Reading a nanobody interface on a Thermotogae PPC domain protein

An arginine on a helix, with a glutamate beside it, marks this site on a PPC domain-containing protein from Thermotogae. The structures and effects described here come from computer models, and none has been checked by experiment.

Target: MIYREDERILFIRMDDGENFVENLEKVLREAGVTSGVIISGVGMLRDLEIGWFNVEKMVYEKEQISVPHELVSISGNISLLEGNPFPHMHVSHAGPSRALSGGHLFSGIVCNTVELFILKAPLLELKRVASKGFKALE

Starting nanobody: DVQLVESGGGVVQPGGSLRLSCVASGYLSDFSIVGWYRQAPGKEREKVAHIYKSGLTAYADSAKGRFTISRDESKNTVYLQMNSLRPEDTAAYYCRALHVERRRLYWGQGTLVTVSS

This is the structural model for those sequences.
Amino acid sequence: MIYREDERILFIRMDDGENFVENLEKVLREAGVTSGVIISGVGMLRDLEIGWFNVEKMVYEKEQISVPHELVSISGNISLLEGNPFPHMHVSHAGPSRALSGGHLFSGIVCNTVELFILKAPLLELKRVASKGFKALE
Amino acid sequence: DVQLVESGGGVVQPGGSLRLSCVASGYLSDFSIVGWYRQAPGKEREKVAHIYKSGLTAYADSAKGRFTISRDESKNTVYLQMNSLRPEDTAAYYCRALHVERRRLYWGQGTLVTVSS
């Protein structure tokens, strides 16, 4: 994994076999990105854990996808959760059939590579607070 | 334990200058970002400036052109140089820092700045 930054942008390239979410959280702490927006992310992920929030049960329903999928798009934001940088991310992804799926990203392993661009927005002072069944942005 | 200790507050006349210091009890390099915040009586706390471990800085609009944040690794200190002070700069000033290894945001106890004629 490598990362570079200027005043506004954090670029991250992750390598094959790296834990995507754990490495992202590590870089956010090391770079001090406490508020921000994921501008783009492309690459491949395997061993995906994707969620859908069931509003009747007020819980996430999760799916495991072990085969490699193309990371077609990623949307998300960075905020503070209990004093730590926290990435909230939704992804779209496609497997060998090229059928598109997606949801809330909980975990994944980098396959081949992932390349991320993040806009730093430190003056917004965004934080997460507990809400029924999920954590809301304030 | 990790502590941040502010100093350098005081009473000054409008147009005056003060330099605030935030001393970290461990190594300053353990923190990826250090910021100065202020809270005037009856108002919400607001960010004034911050400095990354890399040395990159940013300022709130109210501070641009008058305040300078800097860091000195050898003294484990982050400074806020405040010039051309105005009565509306009167506030308690706090240091906040994100500790990388401890995965926690730390606050100092604050130092009072009063700008009055």

Numbering runs sequentially along each chain, without antibody conventions. Edits always belong to the binder, and target residues are marked as such. Initially, CDR1 and CDR3 meet the target's helical R29 and E30, CDR2 reaches its D6 and E7 loop, and framework residues meet its P122 to E125 stretch. Each design is compared with the baseline, the best so far.

Would dropping K53R+R103K from the panel mean missing a better binder? K53 in CDR2 has no steady contact; R103 in CDR3 rests against target R29, a like charge, and its backbone hydrogen-bonds to target N84.

Prediction: Yes, keep it; it binds better and becomes the baseline. R53 hydrogen-bonds to the backbone of target E30, while K103 stays against R29 without the N84 bond. The new bond may help, but neither edit is isolated.

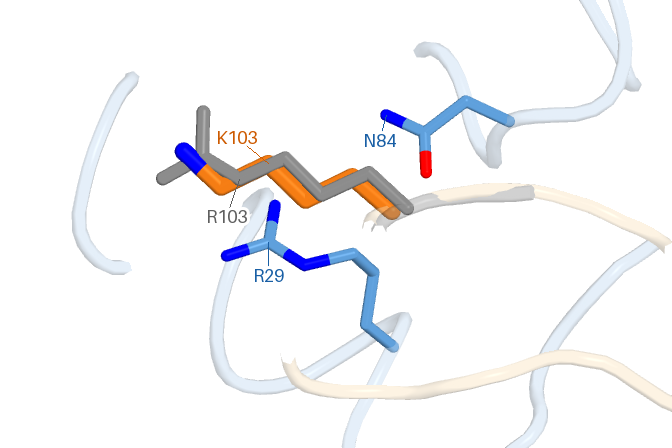
R103K near target R29 and N84, with the old side chain gray, the new one orange and target residues blue. Dashes in these pictures mark polar contacts in a single prediction; a bond that most other predictions lack is treated as absent in the text.

Would S32G+I33Q+S54N disrupt binding? In CDR1, S32 bonds to the backbone of target R29 and touches target E30, and I33 lies against target G32. S54 in CDR2 has no steady partner.

Prediction: No, it enhances binding, and all three edits carry forward. Q33 hydrogen-bonds to the target G32 backbone, N54 bonds to target E5, and A58 gains contact with target P122. The binder's new glycine only grazes the target, and R53 loses its bond. The two amides plausibly compensate by pairing with polar target atoms.

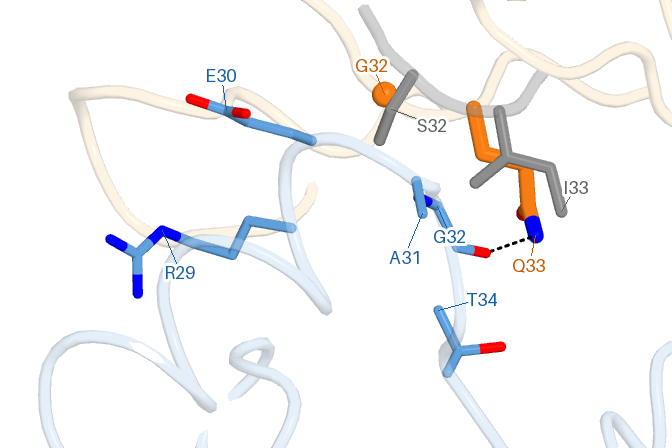
S32G and I33Q beside target R29 through G32 and T34.

Does Q33L+R53Y enhance binding? Q33 bonds to the target G32 backbone, and R53 now only brushes target E30.

Prediction: No, it greatly reduces binding, and no reliable pose emerges. Leucine cannot make glutamine's side-chain hydrogen bond, a possible cause, though tyrosine may contribute.

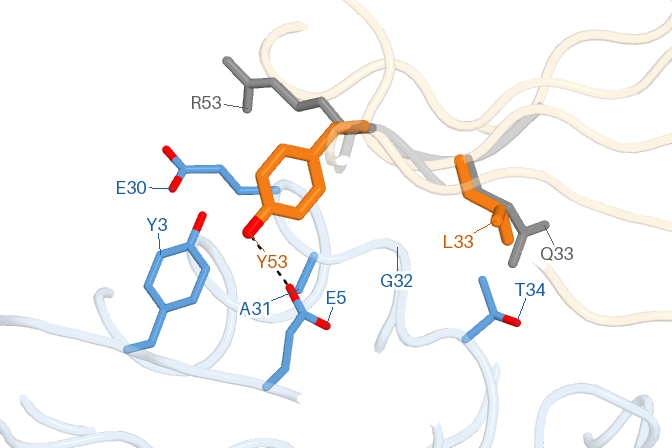
R53Y and Q33L near target E5, E30 and G32.

Is a better binder lost by skipping Q33L+K103Y? Q33 holds the target G32 backbone, while K103 leans on target R29.

Prediction: No, drop it; binding declines sharply, with no dependable placement. Removing the like charge does not rescue a design that also lacks the Q33 amide.

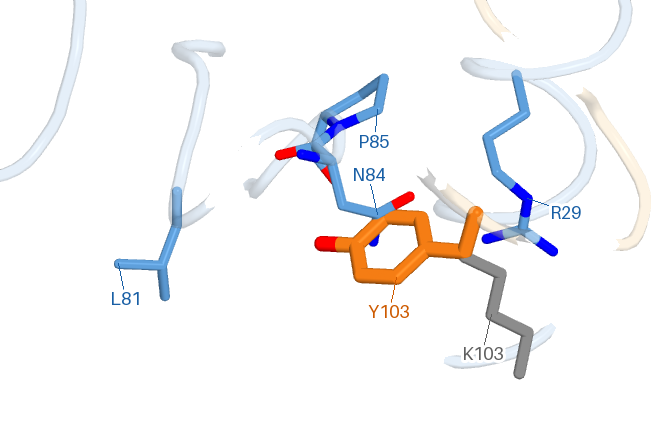
K103Y near target R29, N84 and P85, laid onto the baseline pose.

Would V34T+N54D+R104K disrupt binding? V34 in CDR1 has no steady contact, N54 bonds to target E5, and R104 in CDR3 skims target G83.

Prediction: Yes, binding is badly disrupted. T34 and K104 change no contacts, but D54 replaces a hydrogen bond with a negative charge close to E5. Repulsion is the likeliest explanation.

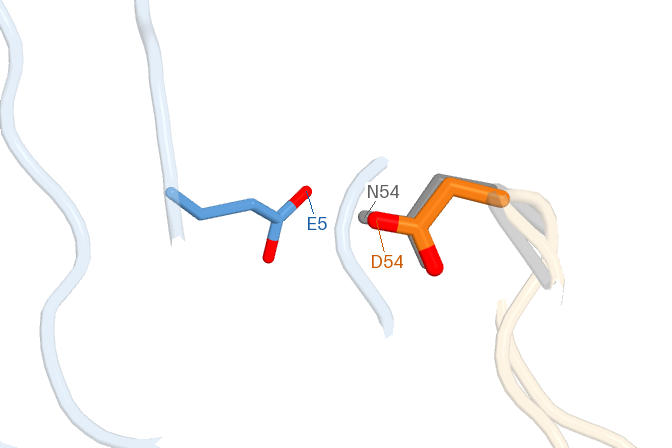
N54D beside target E5.

Does L98Y+K103S enhance binding? In CDR3, L98 sits against target P85 and K103 against target R29.

Prediction: No, binding falls steeply and the pose is uncertain. Tyrosine may fit poorly against the proline, while serine is probably too short to replace lysine's packing.

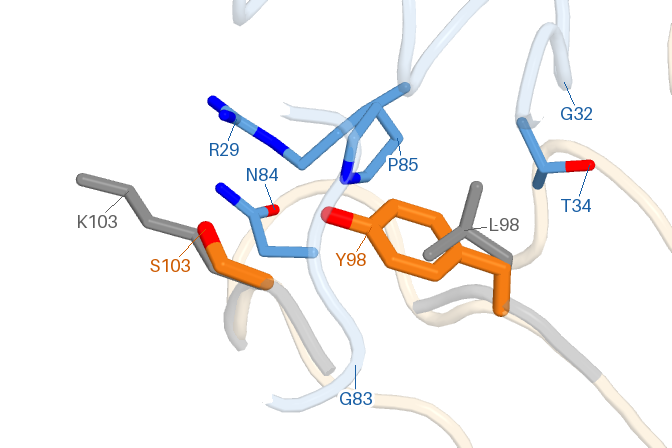
L98Y and K103S near target R29 and P85, laid onto the baseline pose.

Would leaving out R96Y+K103Q cost us a better binder? R96 in CDR3 forms a salt bridge with target E125, and K103 touches target R29.

Prediction: No, binding declines greatly, without a trustworthy pose. Tyrosine cannot supply the charge that pairs with E125, although the glutamine's share is unknown.

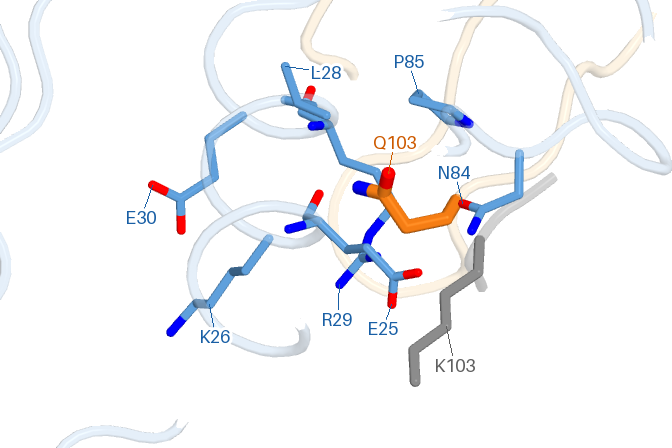
K103Q near target R29, N84 and P85, laid onto the baseline pose.

Would A58R+R104Q disrupt binding? A58 in CDR2 touches target P122, and R104 is only just in reach of target G83.

Prediction: No, binding looks undisturbed, and the baseline stays. R58 keeps P122 and bonds to the backbone of target E7, while Q104 remains peripheral. However, Y37, H50 and L56 lose packing on target E125, P122 and D6, respectively, so gains and losses may cancel.

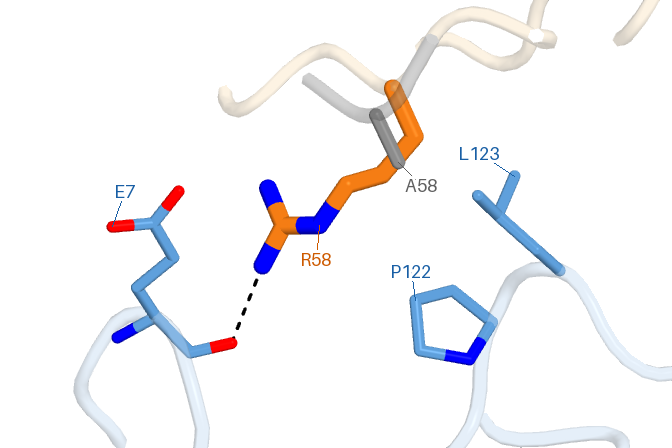
A58R beside target E7, P122 and L123.

Does Y52V+L98Q+H99T enhance binding? Y52 in CDR2 covers target G32, L98 meets target P85, and H99 in CDR3 grazes target R29.

Prediction: No, it reduces binding markedly, leaving no convincing pose. Valine may fall short of the glycine, and polar glutamine may suit the proline less well than leucine does.

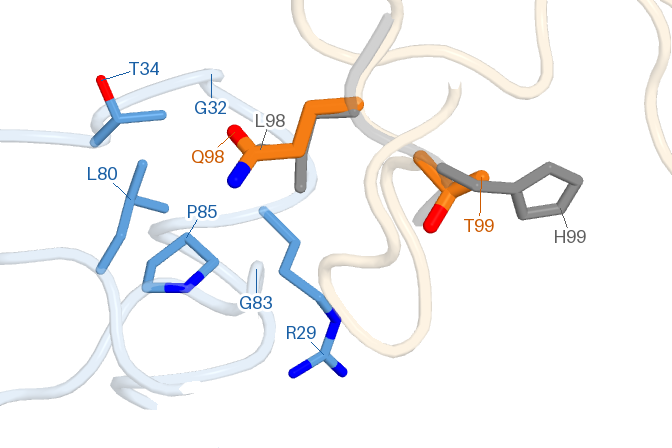
L98Q and H99T near target R29 and P85, laid onto the baseline pose.

Would discarding G32Q+Y52G mean missing a better binder? The binder's G32 lightly touches target residues 29 to 32, and Y52 rests on the target's own G32.

Prediction: No, drop it; binding is far weaker and the placement unresolved. Glutamine could crowd the end of the helix, while glycine at 52 leaves no side chain for packing.

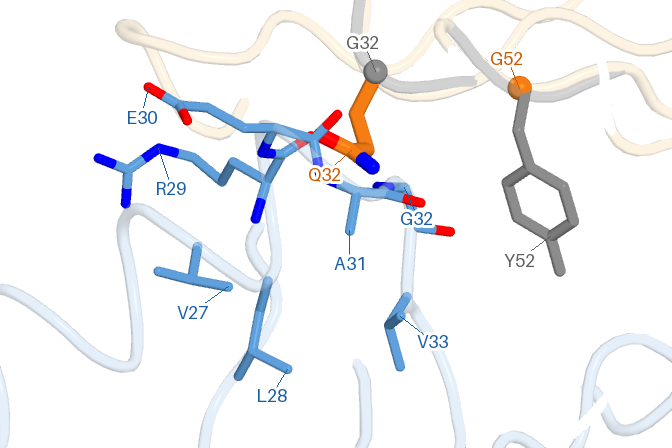
G32Q and Y52G near target R29 through G32, laid onto the baseline pose.

Would Y52L+V100I disrupt binding? Y52 lies on target G32. V100 in CDR3 touches target R29 and E30, and its backbone bonds to R29.

Prediction: No, it greatly enhances binding, making this the baseline. Both replacements keep those contacts; L56 gains target E5 and K47 loses target L123. These small changes do not explain so large a gain. A closer nonpolar fit is plausible, but the credit cannot be divided.

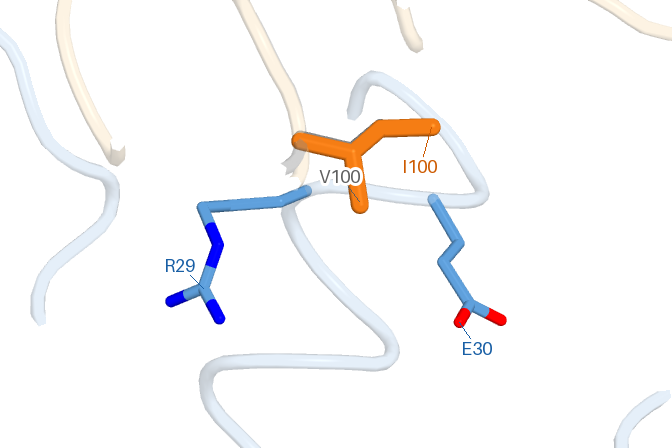
V100I against target R29 and E30.

Does H50V+L98T+I100R enhance binding? H50 in CDR2 rests on target P122, L98 on target P85, and I100 on target R29 and E30.

Prediction: No, it reduces binding severely, and no pose is reliable. Both proline contacts get smaller side chains, and arginine may be repelled by R29.

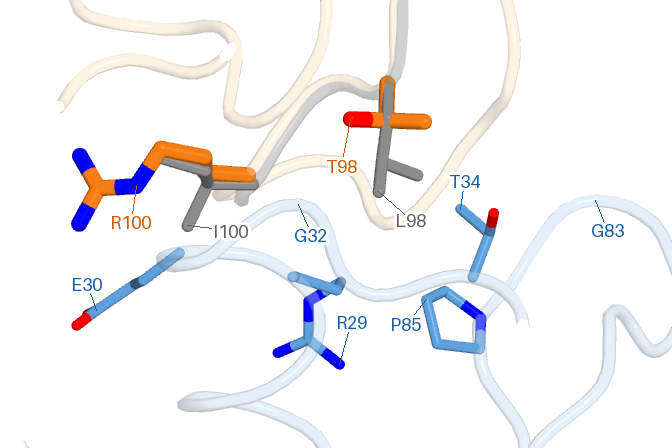
L98T and I100R near target R29, E30 and P85, laid onto the baseline pose.

Would passing over G32K+R53S lose a better binder? The binder's G32 skims the end of the target helix, and R53 brushes target E30.

Prediction: No, binding declines sharply, with no settled pose. Like glutamine earlier, lysine may be too long for position 32, though losing R53 could also matter.

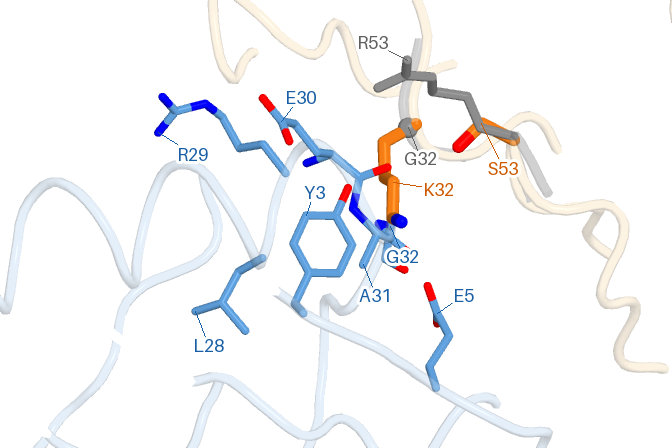
G32K and R53S near target R29 through G32, laid onto the baseline pose.

Would R53S+I100L disrupt binding? R53 makes slight contact with target E30, while I100 lies against target R29 and E30.

Prediction: Yes, binding is heavily disrupted and the pose is unclear. Leucine lacks the early side-chain branch shared by valine and isoleucine, which may matter here. Alternatively, R53 may contribute more than its faint contact suggests.

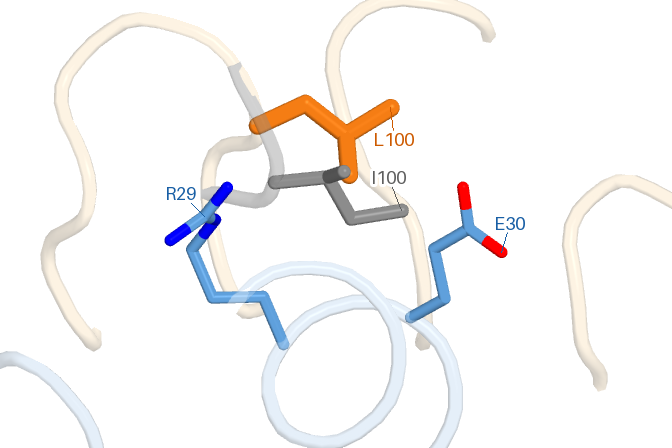
I100L beside target R29 and E30.

Does L52Y+K103D+L105E enhance binding? L52 meets target G32, K103 meets target R29, and L105 in CDR3 packs against target G83 with a bond between their backbones.

Prediction: No, binding drops greatly, without a credible pose. Aspartate might seem a natural partner for R29, but this design also undoes part of the last gain and puts a charge into a nonpolar contact.

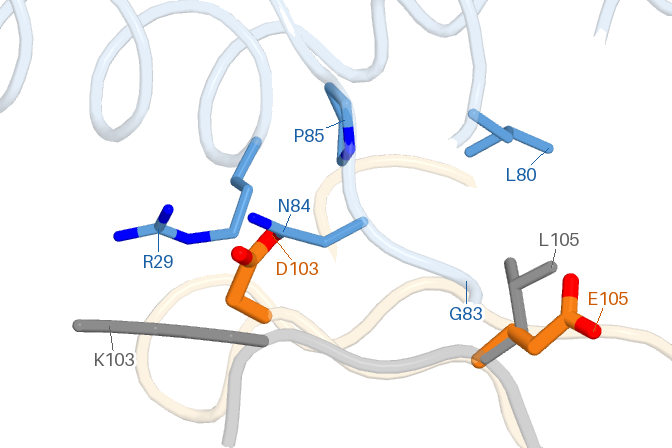
K103D and L105E near target R29, L80 and G83, laid onto the baseline pose.

Would omitting R53P+L56Y+I100L mean missing a better binder? R53 grazes target E30, L56 in CDR2 spans target E5 to E7, and I100 contacts target R29 and E30.

Prediction: No, drop it; binding is far worse. The pose shifts: P53 meets E30 and L100 keeps its contacts, but Y56 retains only E5. Q33 trades its bond to target G32 for others along the helix, and framework Y37 loses target E125. The CDR2 edits may displace the binder.

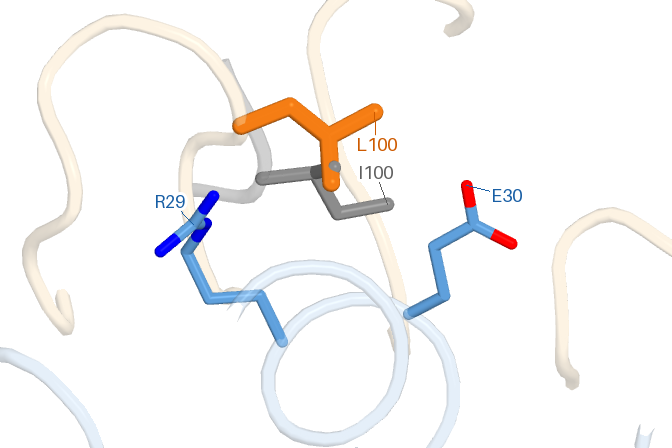
I100L against target R29 and E30.

Would Q33L+K103W disrupt binding? Q33 bonds to the target G32 backbone, and K103 lies alongside target R29.

Prediction: Yes, binding is strongly disrupted, with no dependable pose. Tryptophan can stack against arginine, yet any benefit is hidden. A third poor result with Q33L points to the lost amide without isolating it.

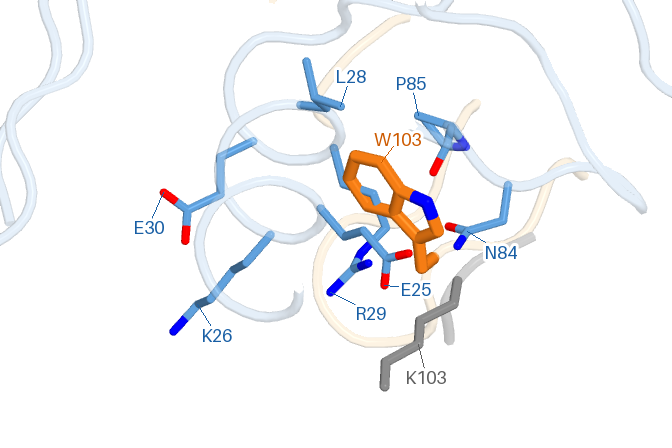
K103W near target R29, N84 and P85, laid onto the baseline pose.

Does R96N+H99F enhance binding? R96 pairs with target E125, and H99 scarcely reaches target R29.

Prediction: No, it reduces binding greatly. N96 has no steady contact, F99 remains marginal, and framework K47 loses its bond to target P122. New salt bridges from R53 to target E30 and E101 to target K26 do not compensate, suggesting that the E125 pairing matters more.

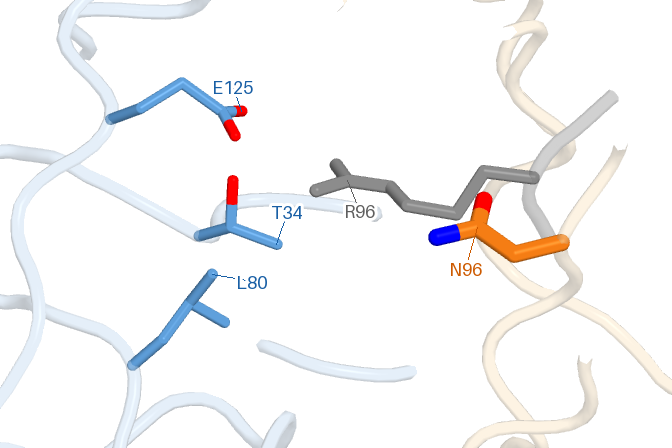
R96N near target T34, L80 and E125.

The best design carries S32G+I33Q+Y52L+K53R+S54N+V100I+R103K. It is predicted to bind far better than the start, with a confidently modelled interface.

Final nanobody: DVQLVESGGGVVQPGGSLRLSCVASGYLSDFGQVGWYRQAPGKEREKVAHILRNGLTAYADSAKGRFTISRDESKNTVYLQMNSLRPEDTAAYYCRALHIERKRLYWGQGTLVTVSS

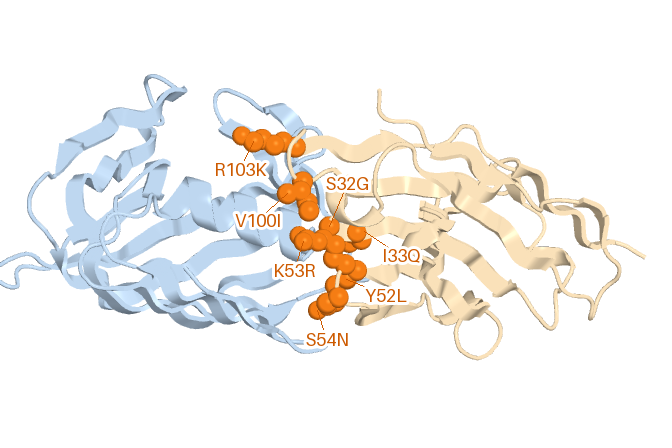
The final complex, with the target pale blue, the binder pale orange and side chains changed from the start as orange spheres.

The predictions favor surrounding target E125 with positive R96 and K47 and a hydrogen bond from Y37. They favor neutral amides at binder positions 33 and 54, facing the target's G32 backbone and E5. Medium-sized nonpolar side chains suit the packing sites: L52 on target G32, L56 on target E5 to E7, L98 on target P85, I100 on target R29 and E30, and L105 on target G83. H50 and A58 cover target P122.

The models also favor keeping binder position 32 small, R53 in place, and lysine at 103 despite its like-charged neighbor. They argue against an acid at 54, leucine at 33 or 100, and removing the charge at 96. Because every design combines edits, each single-position preference remains an inference.